The site on ribosomal protein S17 from Pseudogymnoascus poses a problem of covering exposed nonpolar surface. Aliphatic side chains project from its strands and a phenylalanine from a loop, yet among them lie an arginine and backbone groups that need water or a polar partner. Both the structures and the direction of each change in binding come from computation, with no measurement to confirm them.

Target sequence: MSAPQSRVINAVVLTAGLMQKTVKVRIGGQKWNKHVRKYFNYPQTVLVHDPRSSLRAGDIIEISSGWRVSKSVRHVVSRIIAPFGEPIEARPSVMTEVERLEERRLKKEAKQLRRAKIGTEEKIEENA

Starting minibinder, 64 residues: QTAYEELKELLEKNPEYADIFGDFYEEIKKEKNPEYAILALQVLGFNPDDPLFQEFVKAVKKDQ

At the start, binder helix 4 lays Y36, L39, V43 and L44 across the target's strands. Helix 3 brings F24 against target V12, A57 and G58, and E27 and I28 against target F84. Helix 2 reaches target L14, R26, N41 and P43. Each design modifies the baseline, the best binder so far, and every replacement is in the binder.

## Design 1: E16→K and Y17→Q

Together, E16→K and Y17→Q in helix 2 have a strongly negative predicted effect. In the baseline both residues rest on target P43, and the tyrosine also meets target N41. The variant cannot be placed reliably on the target. Losing the ring or reversing the charge could be responsible, and neither replacement is kept.

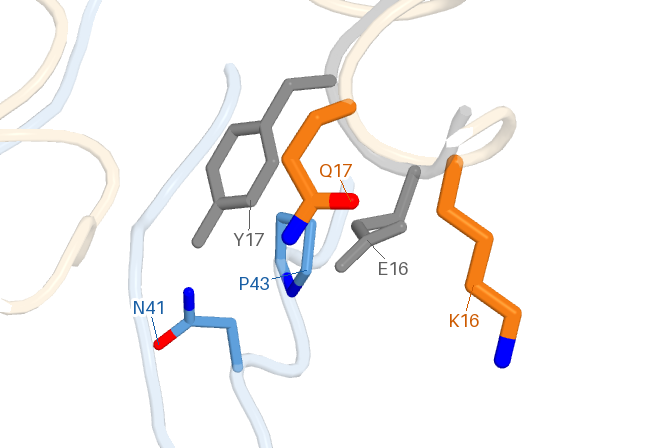
E16→K and Y17→Q beside target N41 and P43, with old side chains gray, new ones orange and target residues blue. Each close-up shows one of several predicted models, with close polar atoms joined by dashes; the text follows the consensus of the predictions, so the two can differ.

## Design 2: Y36→V and A40→M

The predicted effect of Y36→V with A40→M, both in helix 4, is strongly negative. Binder Y36 hydrogen-bonds to the backbone of target G58 and lies against target G58, I60 and F84, while binder A40 only grazes target V12 and I60. No dependable binding mode emerges for the variant. Valine has neither the reach nor the polar group of tyrosine, a plausible cause, though the methionine's share cannot be separated here.

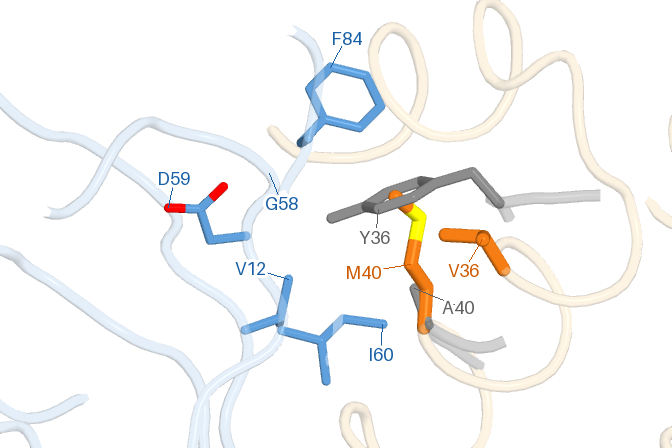
Y36→V and A40→M with target V12, G58, I60 and F84.

## Design 3: Y36→E and V43→M

Combining Y36→E with V43→M is also strongly negative in the prediction, and leaves the binder's placement uncertain. Glutamate would put a charge where the ring covers target I60 and F84, and it cannot ordinarily donate a hydrogen bond. Two turns along helix 4, methionine may be too long for valine's place against target N10, A11 and I60.

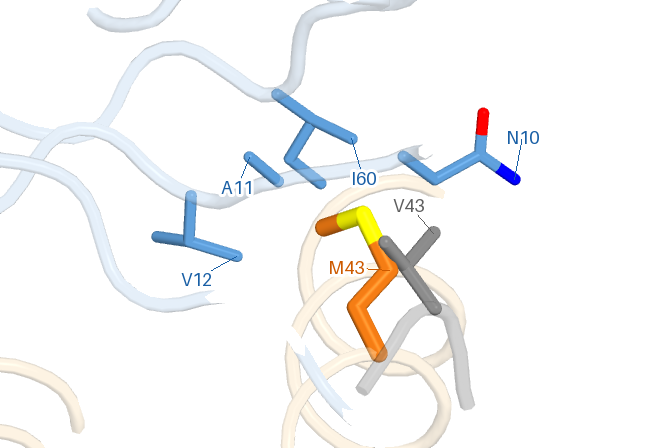
V43→M, overlaid on the baseline pose, with target N10, A11, V12 and I60.

## Design 4: L44→N

On its own, L44→N has a negative predicted effect. This helix 4 leucine sits against target V12, R26 and I27, and with asparagine the model finds no convincing complex. The two side chains are similar in size, so I infer that nonpolar character matters here, even beside an arginine.

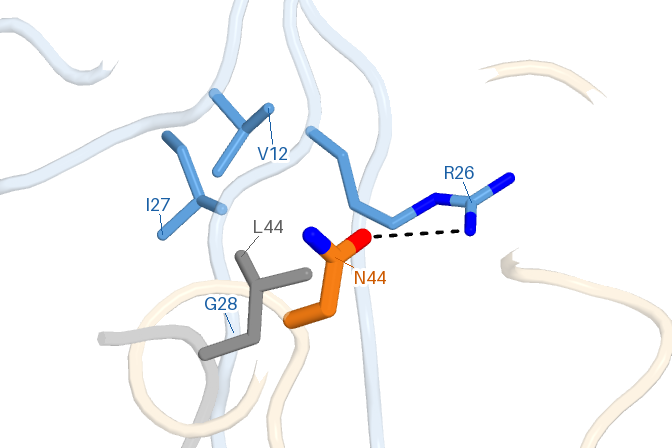
L44→N with target V12, R26, I27 and G28.

## Design 5: E16→R and E31→H

For E16→R plus E31→H, the predicted effect is negative. Binder E16 contacts target P43, and binder E31, in helix 3, just brushes target F84. The new side chains cannot be located with confidence. As in design 1, position 16 turns positive, which may be unwelcome against a target rich in basic residues, but neither design tests that alone.

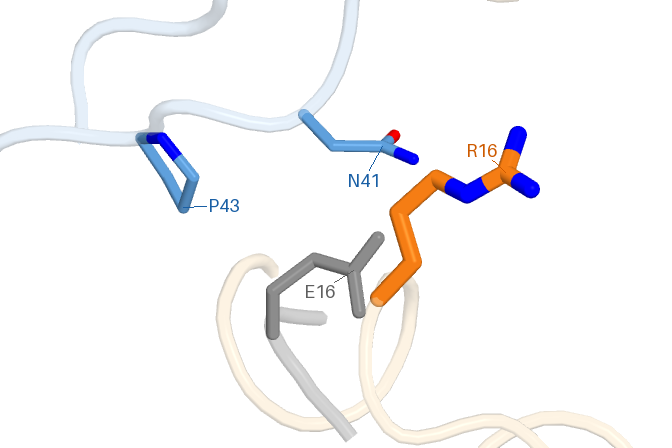
E16→R near target N41 and P43.

## Design 6: A40→E and V43→M

Pairing A40→E with V43→M gives a strongly negative predicted effect, with no trustworthy arrangement of the chains. The original alanine faces target V12 and I60, where a carboxylate would probably shed water without gaining a partner. The methionine, which replaces a valine already in contact with the target's strands, may contribute too.

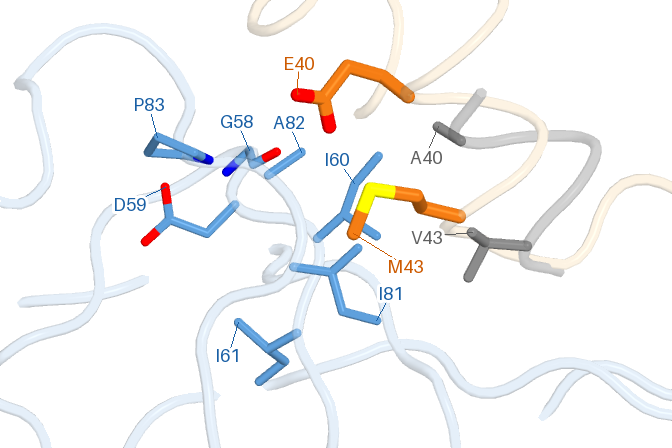
A40→E and V43→M, overlaid on the baseline pose, with target residues including G58, I60, I81 and A82.

## Design 7: D23→E and E31→D

The predicted effect of D23→E and E31→D in helix 3 is essentially neutral. Binder position 23 trades a glancing contact with target L14 for one with T15, position 31 falls out of reach of target F84, and binder F24 loses target V12. These acids appear peripheral enough to tolerate a change of length. The starting design remains the baseline.

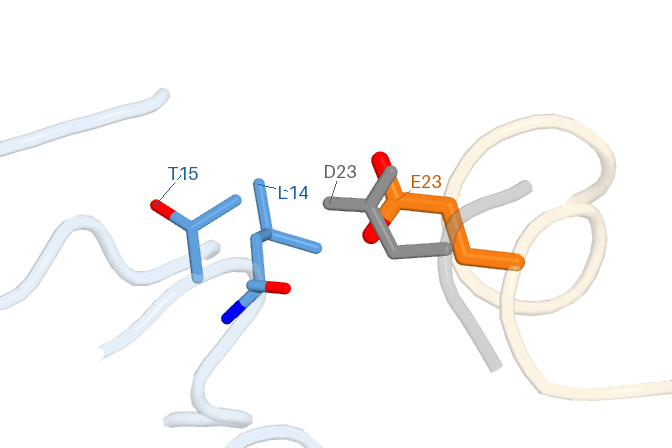
D23→E beside target L14 and T15.

## Design 8: E31→I and Y36→L

With E31→I and Y36→L, the prediction is strongly negative, and the binder has no well-defined position. Leucine is nonpolar enough for target I60 and F84, but lacks a flat ring and cannot hydrogen-bond to target G58. Hydrophobicity alone therefore seems insufficient at binder position 36, with the caveat that position 31 changes as well.

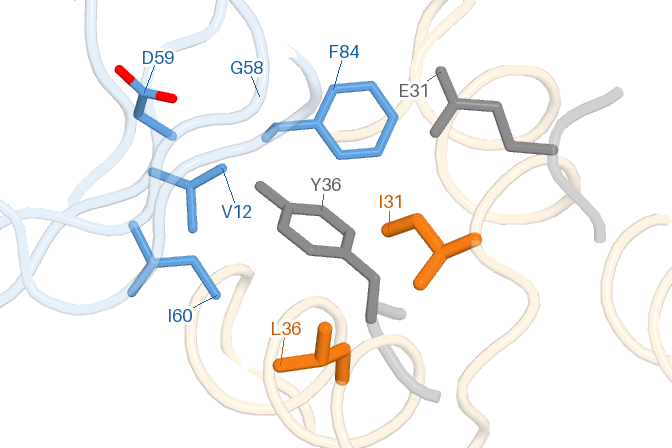
E31→I and Y36→L, overlaid on the baseline pose, with target V12, G58, I60 and F84.

## Design 9: I28→L and A40→E

I28→L together with A40→E has a strongly negative predicted effect. The first alters the branching of a helix 3 side chain that leans on target F84, and the second again aims an acid at target V12 and I60. Without a reliable complex I cannot divide the blame, though both designs carrying E40 fare badly, consistent with a cost for burying charge.

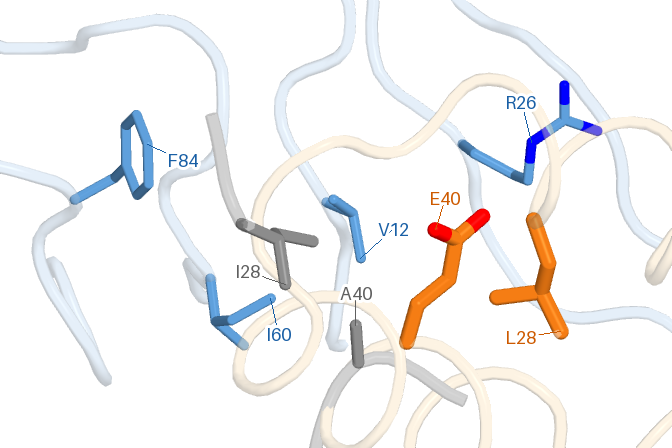
I28→L and A40→E with target V12, R26, I60 and F84.

## Design 10: Y36→H

The single replacement Y36→H has a positive predicted effect and becomes the baseline. Histidine preserves the hydrogen bond to the backbone of target G58 and the packing against I60 and F84, while exchanging packing on G58 for contact with target A82. Binder A40 now settles against target I60.

Unlike valine, glutamate and leucine, histidine shares tyrosine's combination of an aromatic ring and a hydrogen-bond donor. Its smaller size may let helix 4 seat more closely.

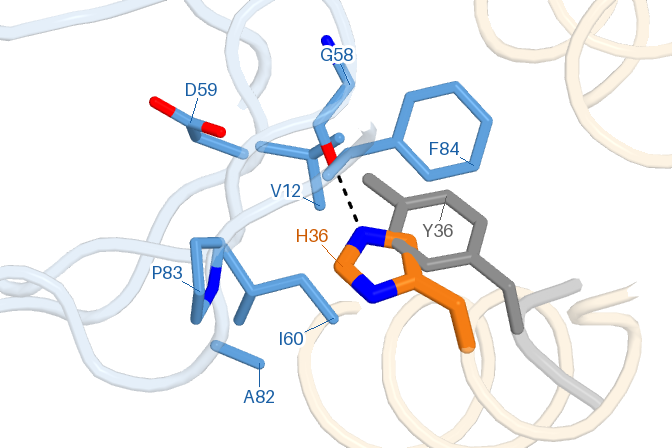
Y36→H among target G58, I60, A82, F84 and their neighbours.

## Design 11: E31→W and L44→I

Adding E31→W and L44→I to the new baseline is negative in its predicted effect. The tryptophan reaches target V12, G58 and F84, but the isoleucine holds only target V12, giving up leucine's contacts with R26, I27 and G28.

The whole binder also shifts. The salt bridge to target R26 passes from binder D19 to D23, and binder I20 gains a backbone hydrogen bond to that arginine and contact with target P43. Binder E16 and Y17 leave target P43 and N41, respectively. Either the bulky indole or the β-branched isoleucine could drive this rearrangement, and both are dropped.

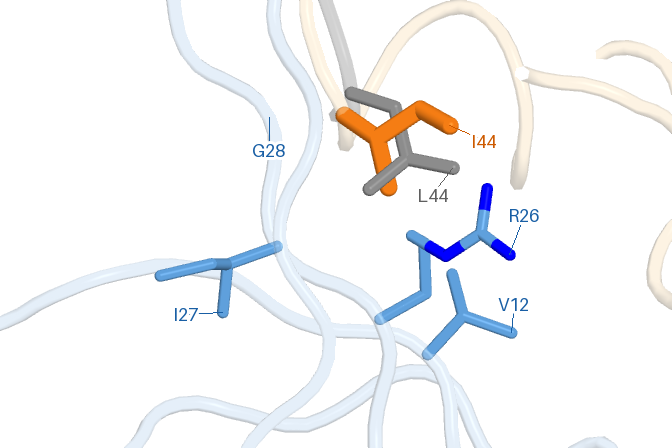
L44→I with target V12, R26, I27 and G28.

## Design 12: V43→L

V43→L alone produces a negative predicted effect. Leucine stays on target N10 and adds a backbone hydrogen bond there, but moves from target I60 to I81. Binder Y17 loses target N41, which binder F46 picks up, binder I20 moves from target R26 to P43, and binder D19 gains a backbone hydrogen bond to target R26. The longer side chain seems to disturb the wider fit, in keeping with the two designs containing M43.

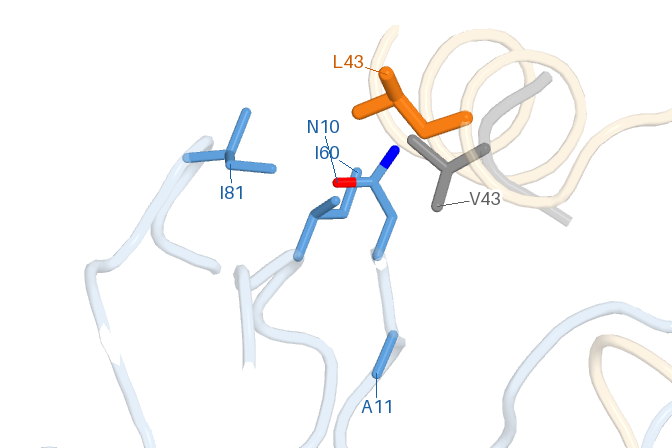
V43→L with target N10, A11, I60 and I81.

## Design 13: D19→E and A40→M

For D19→E with A40→M the predicted effect is positive, and both are carried forward. Methionine spans target V12 and I60, where alanine packs only against I60, and binder V43 moves off target I60 onto A11 and V12. Meanwhile helix 2 loosens: position 19 loses its salt bridge to target R26, and binder E16 and Y17 release target P43 and N41, respectively.

Fuller packing over the strands is the likelier explanation, although the replacements are not tested separately. Since methionine is accommodated here, suspicion in design 2 falls mainly on Y36→V.

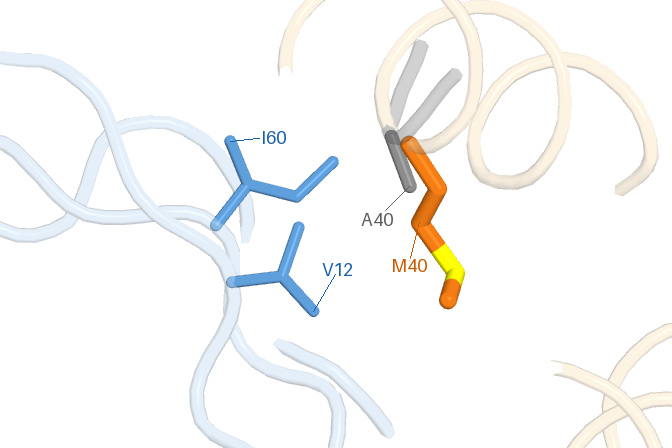
A40→M with target V12 and I60.

## Design 14: P34→G and K61→E

P34→G in helix 4 and K61→E in helix 5 have a positive predicted effect, so both join the baseline. Neither position makes lasting contact with the target before or after, and the contacts do not explain the gain. Altered backbone freedom or a more negative net charge is possible, but speculative.

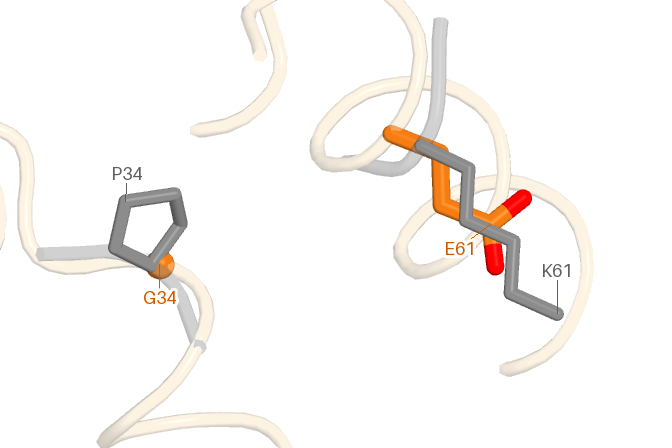
P34→G and K61→E, with no target residue near enough to draw.

## Design 15: F24→T

The predicted effect of F24→T in helix 3 is strongly negative. Threonine still meets target A57, G58 and F84 but no longer reaches target L14. New contacts from binder V43 to target I60 and binder L44 to target I27 do not compensate. The phenyl ring probably fills the space between strand and loops in a way that a small polar side chain cannot.

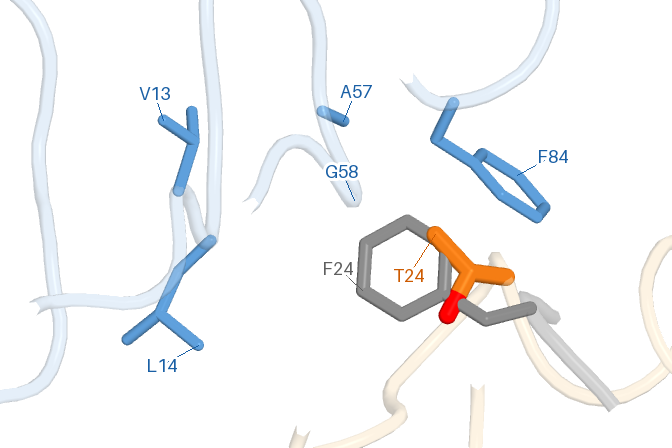
F24→T with target V13, L14, A57, G58 and F84.

## Design 16: I20→G and L44→F

I20→G combined with L44→F comes out negative in the prediction. Phenylalanine retains leucine's contacts with target V12 and R26, whereas glycine merely skims target L14 and R26, having lost isoleucine's packing against the arginine. That loss, along with glycine's tendency to destabilize a helix, is the more obvious suspect, but the larger ring at position 44 is not cleared.

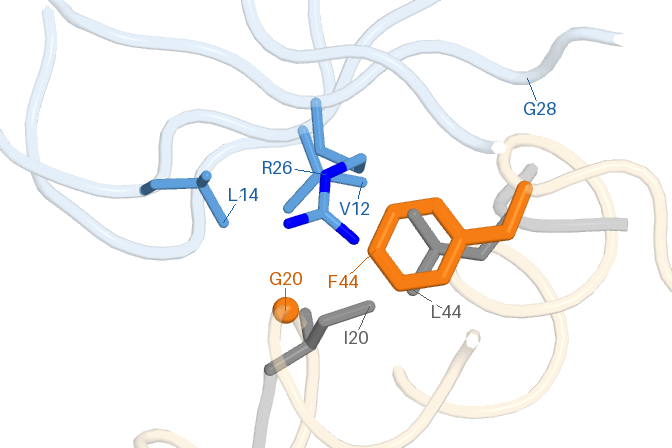
I20→G and L44→F with target V12, L14, R26 and G28.

## Design 17: N33→M

N33→M, in the binder loop before helix 4, has a neutral predicted effect and is not kept. Methionine turns a marginal touch on target F84 into real packing. Perhaps this adds little because binder F24, E27, I28 and H36 already surround that ring.

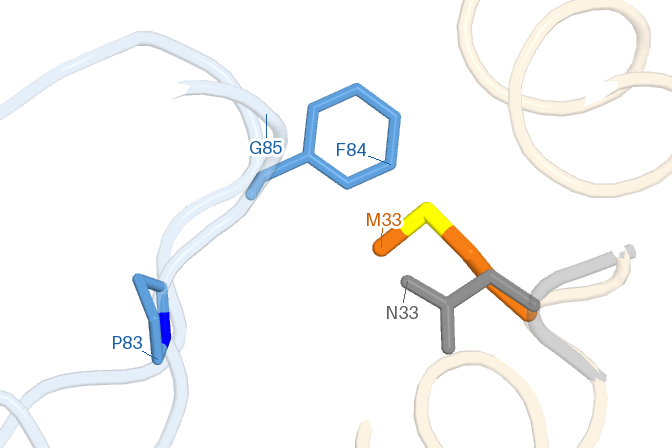
N33→M beside target P83, F84 and G85.

## The resulting binder

The best binder is design 14, which carries D19→E, P34→G, Y36→H, A40→M and K61→E. Their combined predicted effect relative to the start is strongly positive, and the interface is modelled with confidence.

Final sequence: QTAYEELKELLEKNPEYAEIFGDFYEEIKKEKNGEHAILMLQVLGFNPDDPLFQEFVKAVEKDQ

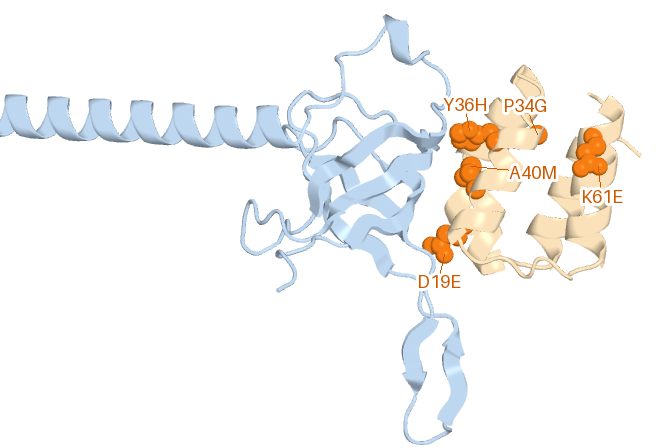
The final complex, with the target pale blue, the binder pale orange and side chains that differ from the start as orange spheres.

The predictions favor a closely fitted, mostly nonpolar face built from binder helices 3 and 4. Position 36 does best with a compact aromatic ring that can hydrogen-bond to the backbone of target G58, and position 24 with a large hydrophobe reaching from target L14 to F84. Over the strands, the favored set is binder L39 and M40 on target I60, a small valine at 43, and leucine at 44 against target V12 and R26. Binder I20 also rests on that arginine, while binder E27 and I28 flank target F84. The salt bridge to target R26 appears dispensable, at least alongside M40.

Single replacements argue against a small polar residue at binder position 24, a polar one at 44 and extra length at 43. Paired replacements, less decisively, argue against losing the ring at 36, an acid at 40, glycine at 20 and positive charge at 16. Additional contact with target F84 from positions 31 or 33 brings no predicted gain in binding in the designs tried.